The starting design was a 64-residue helical minibinder that laid its first two helices against a mostly helical face of actin-related protein 2/3 complex subunit 5 from Basidiomycota.

Target sequence: MDSAYRKIDIDLYDQDALKEDELYEHDPRSAEEMLSDAQSKTQQARSLLARADVPAVLQLLLTSPPYGPPSPTLQKAQSLILSTIIETLSTTRTSDIPSILSNLNSDQLDWLMKYIYKSMSLITMDSNTPSAVLLNWHEKLTELSGTGSIVRVMTDRRRA

Starting binder: SRISRSALEAFLAFARYFDDPEEAGRIVFFFIKNDPEGARELLKALPPHVLRAIEEYLRREARQ

Folding the sequences together gives this model.
Amino acid sequence: MDSAYRKIDIDLYDQDALKEDELYEHDPRSAEEMLSDAQSKTQQARSLLARADVPAVLQLLLTSPPYGPPSPTLQKAQSLILSTIIETLSTTRTSDIPSILSNLNSDQLDWLMKYIYKSMSLITMDSNTPSAVLLNWHEKLTELSGTGSIVRVMTDRRRA
Amino acid sequence: SRISRSALEAFLAFARYFDDPEEAGRIVFFFIKNDPEGARELLKALPPHVLRAIEEYLRREARQ
């Protein structure tokens, strides 16, 4: 009774249904197209990383990221992007983070925070890699984007 | 400080409304495990209802 908020199967006729209608208007790409795009982007990202061009890597990976209904194909695309982002963050000196973040637009910054939180949620008690990196980037990203970005990330239905 | 006070406050205020509460809980646990001094310091400043949400989450994890 007092937990009614946990039992909400959202009725399509309320105000939340109107917001969900906006979410159903999404990227027309299939999961297979998103996987192909992710494979291409991660290949390009490796070349950019070889040149230490971290801003270009993040701009590339955080443009049109894969999202949508869960499927094995979509999950593969998402895993490729996530692992490449985390590798990129791990190669960056903490002092360089603010400069790199200044090259990203607000949508890219929100997606980056989503990937940071996804990685935090996937690290189990048995894995500590790369905890300090995630904490450093989370701190600097929050300083730049403010708490509004955290609210957006926590409530956005587009998941990393 | 490794954890921004305002970031932790915002995250914790919305953690119970995250549509995957197990994922939100794992993220909170990550912060506690990996920056316990930063987390402890910020937790002292949090409103009681946010602290109760954290305590409920930790109680569920401790049942293991």

All structures and changes in binding were predicted by computation, and none was checked by measurement. Residues numbered above 100 belong to the target, and the others named here belong to the binder.

On binder helix 1, A10 sat against target T147 and I150, while F11 and F14 together covered Y117, V151 and M154. In the following loop, F18 rested on M154 and R159, and D19 formed a salt bridge with R159. Helix 2 set I27, F30 and F31 into a largely hydrophobic patch around M120 and L135. Polar contacts flanked them: E23 paired with K118, and R26 and N34 hydrogen-bonded to the S121 backbone and to S131, respectively.

## Trial 1

F18->I/I27->Q/F31->M ranked far worse than the starting design and was dropped. The variant could not be placed reliably on the target. Glutamine put a polar amide where I27 had met Y117 and M120, and methionine replaced the ring lying against L135 and H138. Either may have disrupted the hydrophobic patch, though neither can be separated from the loop mutation.

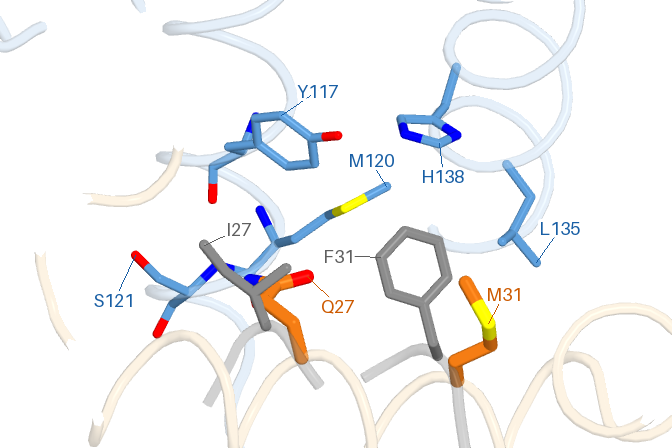
F31->M and I27->Q laid onto the earlier pose near target Y117, M120, L135 and H138, with old side chains gray, new ones orange and target residues blue. The close-ups each come from a single predicted structure, whose polar contacts are dashed; some don't hold up in repeat predictions, and the text doesn't count them.

## Trial 2

With F11->V/F30->L, computed binding went down sharply, so the starting design stayed. No dependable pose emerged. F11 had spanned target Y117 and M154, and F30 had reached M120, I123, S131, L134 and L135. Both replacements were still hydrophobic, which suggests that size or shape mattered at one or both sites.

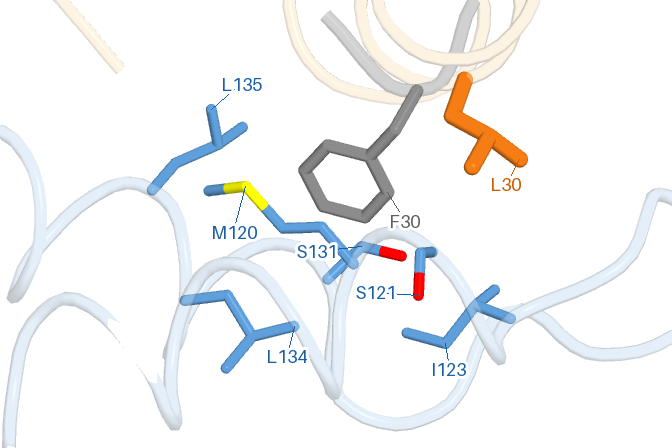
F30->L laid onto the earlier pose, beside target M120, I123, S131, L134 and L135.

## Trial 3

A7->S/F11->L/F18->A was far superior by the score and became the best design so far. Where A7 had only grazed the target, the serine hydroxyl hydrogen-bonded to H138. L11 made no lasting contact, and A18 just brushed M154.

The binder also shifted: S4 met E139, S6 hydrogen-bonded to T142, and A10 settled against T142. E23 lost its salt bridge to K118 and its packing against S121, and F31 left Y117. The smaller side chains may have let helix 1 seat better. The rings at 11 and 18 were dispensable here, which turns suspicion for the earlier losses toward helix 2.

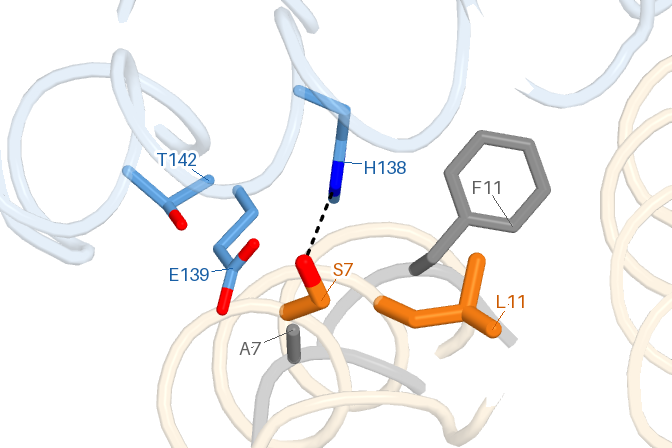
A7->S and F11->L with target H138, E139 and T142, the old binder laid onto the new pose.

## Trial 4

E9->L/A13->R/E23->D was expected to reduce affinity and was not kept. A13 had nestled against target T147 and I150, and E9 had skimmed T147, but neither replacement held a contact. The shorter D23 gained a hydrogen bond to S121, apparently too little to offset the packing lost on helix 1.

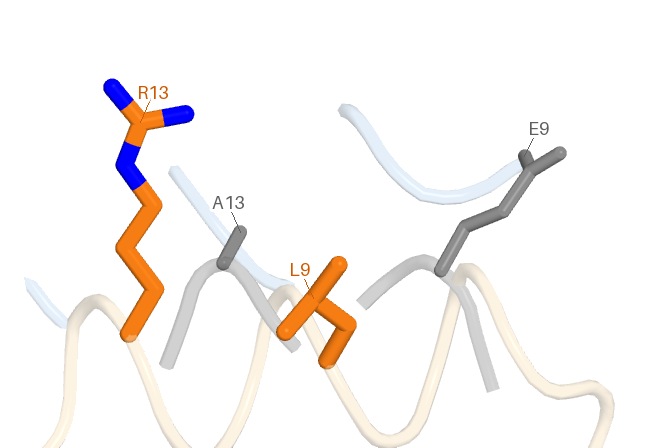
A13->R and E9->L, with the old binder laid onto the new pose.

## Trial 5

The pair I27->Q/N34->S ranked far worse than the trial 3 design and was discarded. Its placement on the target was uncertain. I27 had lain against Y117, M120 and S121, and N34 against L135. As in trial 1, burying a polar glutamine at 27 is a plausible cause, although the shorter residue at 34 may have contributed.

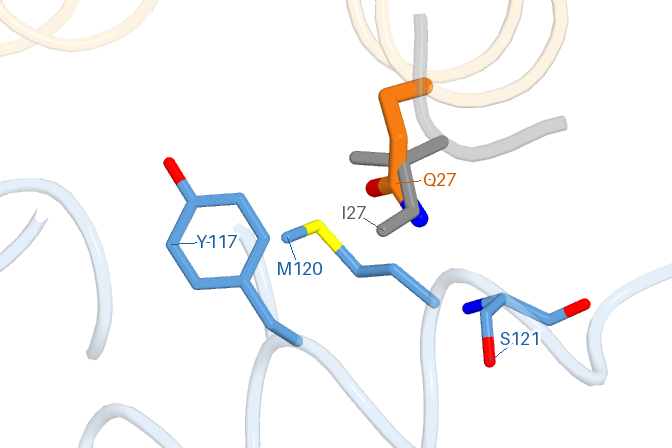
I27->Q beside target Y117, M120 and S121.

## Trial 6

S6->H/I27->V was inferior by the score and was set aside. Valine kept the same neighbors as isoleucine, with one carbon fewer to fill the space. The bulkier H6 lost the hydrogen bond to target T142, only grazing it and E143, and binder S4 came away from E139. Looser packing on either helix could account for the decline.

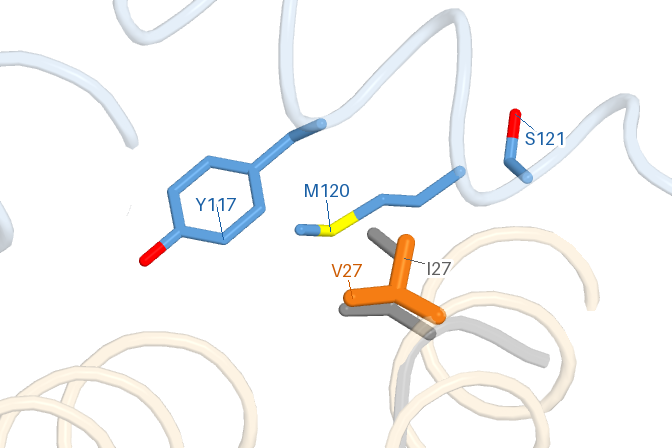
I27->V against target Y117, M120 and S121.

## Trial 7

A10->S/Y17->L left computed binding about the same, and the trial 3 design remained the best so far. Serine, nearly as small as alanine, still fitted against target T142 and I150. Leucine kept tyrosine's contact with V151 and added M154. Both seem to have been tolerated, unless their effects cancelled.

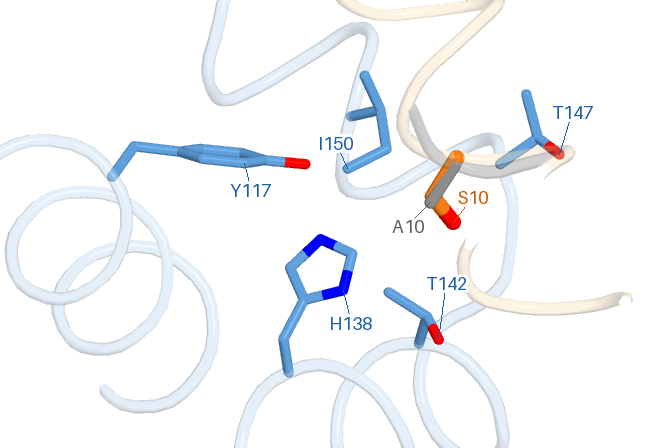
A10->S among target Y117, H138, T142, T147 and I150.

## Trial 8

Computed binding went up with S6->A/A13->E, and both mutations were carried forward. A6 could not hydrogen-bond to target T142, so that bond was evidently not essential. E13 stayed against I150, presumably through its methylene groups, but left T147. On helix 4, binder Y57 gained contact with T124. That may have helped, since the contacts at the mutated sites do not explain the gain.

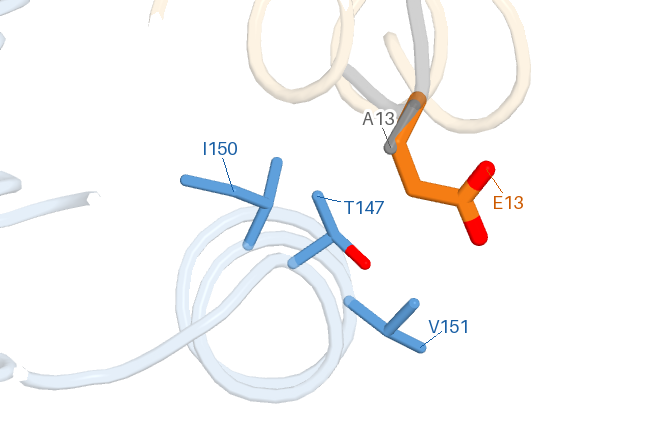
A13->E near target T147, I150 and V151.

## Trial 9

S4->N/D19->N/F31->Y was expected to be a much weaker binder than the trial 8 design and was dropped. Neutral N19 traded the salt bridge to target R159 for hydrogen bonds to the backbone of M154, T155 and D156. Y31 stayed on M120 and L135 and hydrogen-bonded to H138.

Meanwhile, N4 loosened from E139, S7 lost its bond to H138, A10 left T142, and F14 left Y117. The new hydrogen bonds apparently could not replace the charge pair and the seating of helix 1.

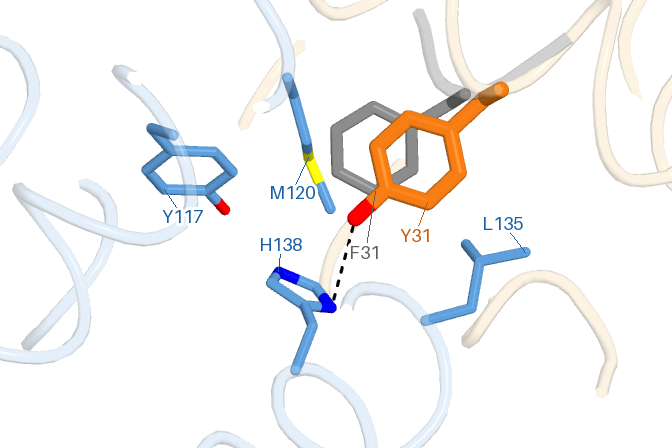
F31->Y with target Y117, M120, L135 and H138, the old binder laid onto the new pose.

## Trial 10

N34->M/L42->I ranked better, making it the best design so far. Asparagine had rested on target L135 alone, whereas the longer, nonpolar methionine also reached S131 and A132. Binder F30 gave up its own contact with L135. Position 42, on helix 3, had no lasting target contact before or after, so M34 is the likelier contributor, though an effect of I42 on the fold remains possible.

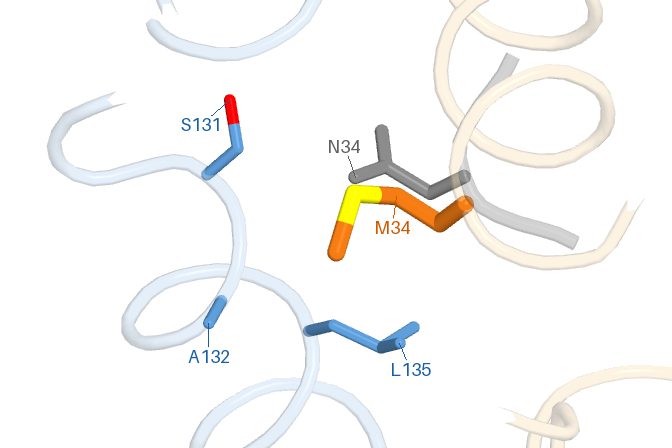
N34->M beside target S131, A132 and L135.

## Trial 11

Computed binding went down with A10->G/A18->S/K44->R, and the trial 10 design stood. Without alanine's methyl group, G10 only skimmed target T142 and I150, and binder E13 moved from I150 to T147. S18 stayed at the margin of M154, and R44 stayed clear of the interface. Glycine may have cost both packing and helix stability.

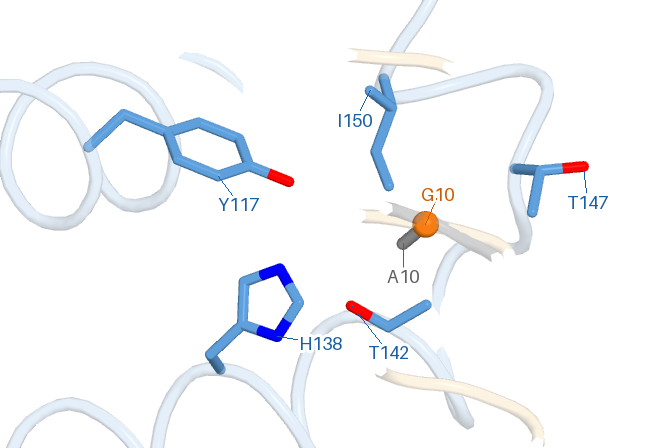
A10->G among target Y117, H138, T142, T147 and I150.

## Trial 12

F30->L/F31->M/Y57->S was far inferior by the score and was discarded. No reliable binding arrangement was found. The adjacent phenylalanines had covered target M120, I123 and the helix face from S131 to H138, while Y57 by then only brushed M125. Losing the broad rings is the likelier explanation, consistent with trials 1 and 2.

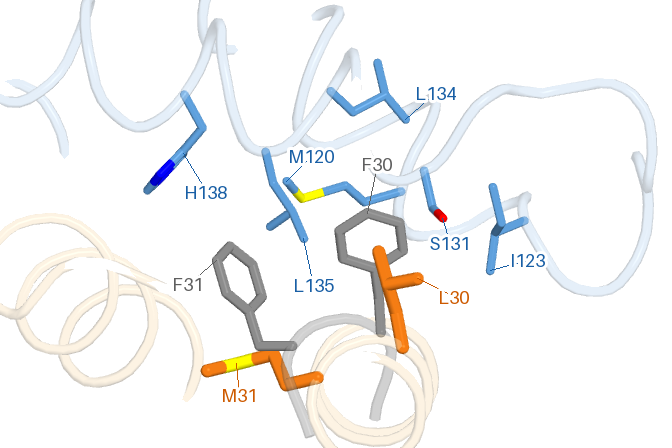
F30->L and F31->M near target M120, I123, S131, L134, L135 and H138.

## Trial 13

A10->E/E13->H/F14->V was expected to reduce affinity greatly and was not kept. The pose moved: E10 lay on target T147, I150 and V151, H13 held no contact, and V14 exchanged Y117 for V151 while keeping M154. Binder L11 and A18 gained packing, but the S4–E139, S7–H138 and Y17–V151 contacts disappeared. A long, charged residue at 10 and a short, branched one at 14 may have displaced helix 1.

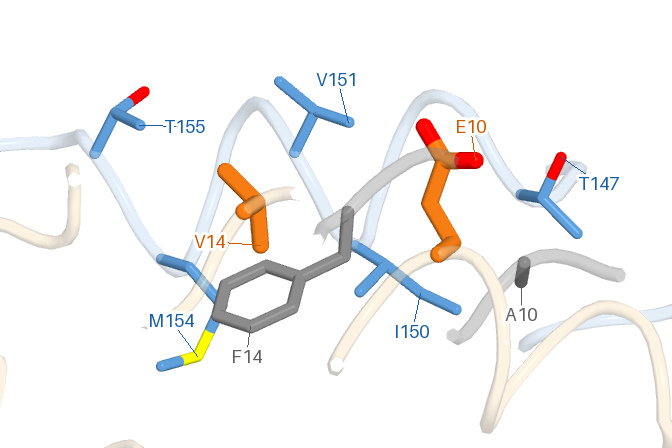
A10->E and F14->V with target T147, I150, V151 and M154, the old binder laid onto the new pose.

## Trial 14

The combination F14->E/E23->L/E61->I ranked far worse, leaving the trial 10 design in place. The variant had no trustworthy pose. Glutamate introduced a charge where F14 had lain on target Y117 and M154, probably a costly place to bury one. Leucine also removed an acidic group beside S121, while E61 had had no stable contact to lose.

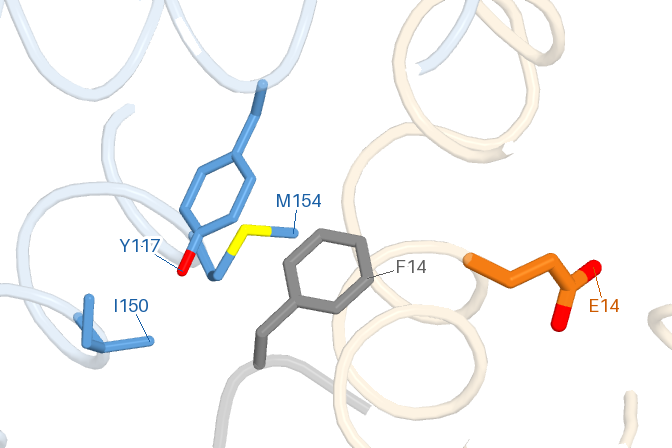
F14->E laid onto the earlier pose, near target Y117, I150 and M154.

## Trial 15

After A10->Q/R26->I/K33->R, computed binding went down steeply, and the mutations were dropped. The binder's position could not be established. Glutamine may have been too large for the space A10 occupied by target T142 and I150, echoing trial 13. The isoleucine side chain also could not reproduce arginine's hydrogen bond to the S121 backbone. K33 had not been engaged with the target.

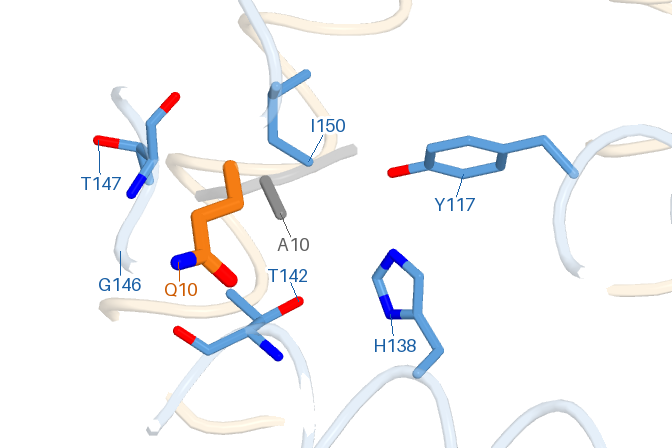
A10->Q laid onto the earlier pose, among target Y117, H138, T142, T147 and I150.

## Trial 16

S4->T/F14->M/E61->L was expected to enhance affinity and became the best design so far. T4 kept the contact with target E139. M14 still lay on Y117 and M154, suggesting that a flexible hydrophobic chain could stand in for the ring. On helix 4, L61 added nonpolar packing against M125, a plausible source of the gain, though it was not tested alone. Binder R26 lost its hydrogen bond to the S121 backbone, making that bond a less likely explanation for trial 15.

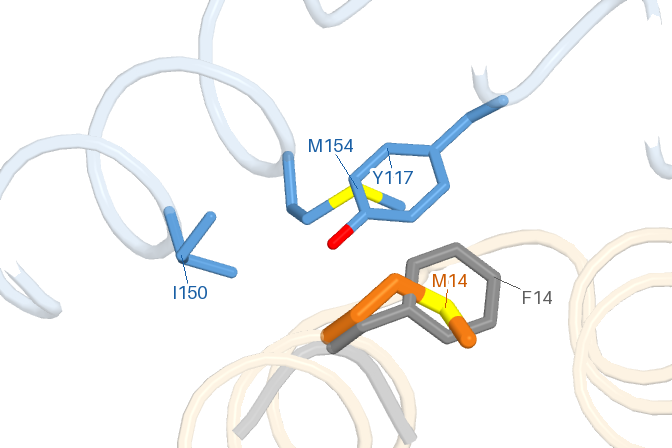
F14->M beside target Y117, I150 and M154.

## Trial 17

T4->R/Y17->G/K33->W ranked far worse than the trial 16 design and was rejected. No convincing pose remained. Glycine removed the ring covering target V151 and T155 and may have destabilized helix 1. Added bulk could also have interfered at position 4, beside E139, or at 33, which had grazed I123 and T124.

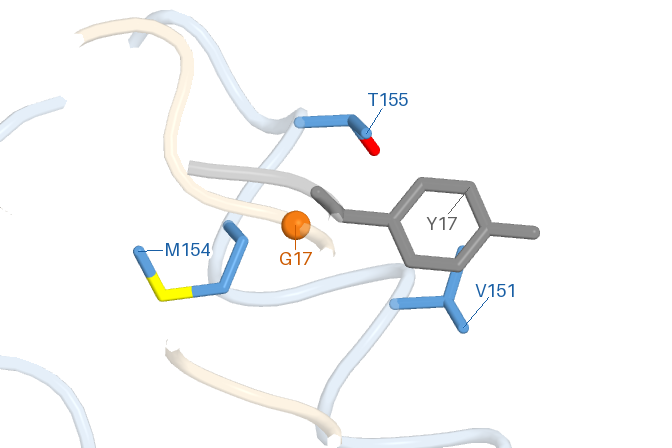
Y17->G laid onto the earlier pose, near target V151, M154 and T155.

## The final design

The best design overall came from trial 16 and ranked far better than the start. It carried S4->T/S6->A/A7->S/F11->L/A13->E/F14->M/F18->A/N34->M/L42->I/E61->L, and its interface was predicted with confidence.

Final binder: SRITRASLEALLEMARYADDPEEAGRIVFFFIKMDPEGAREILKALPPHVLRAIEEYLRRLARQ

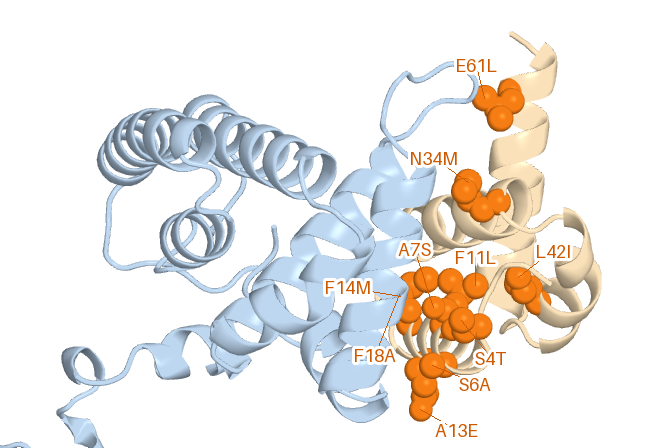
The final complex, with the target pale blue, the binder pale orange and side chains that differ from the start as orange spheres.

## What the target wants

Every trial combined mutations, so preferences at single positions are inferences. The predictions favor a hydrophobic core on binder helix 2: isoleucine at 27 against target Y117 and M120, and phenylalanines at 30 and 31 over M120, I123, L134, L135 and H138. Methionine at 34 extends this surface toward A132, while F29 and leucine at 61 cover M125.

On helix 1, they favor alanine or serine at 10 against T142 and I150, methionine or phenylalanine at 14 against Y117 and M154, and tyrosine or leucine at 17 over V151. Serine at 7 did well together with smaller residues at 11 and 18. At the rim, the final model has threonine at 4 against E139, and acidic D19 and E23 paired with R159 and K118.

The predictions argue against glutamine at 27, replacing either phenylalanine at 30 or 31, long side chains at 10, a charged or short residue at 14, and glycine at 10 or 17. Extra hydrogen bonds did not rescue variants that lost packing elsewhere.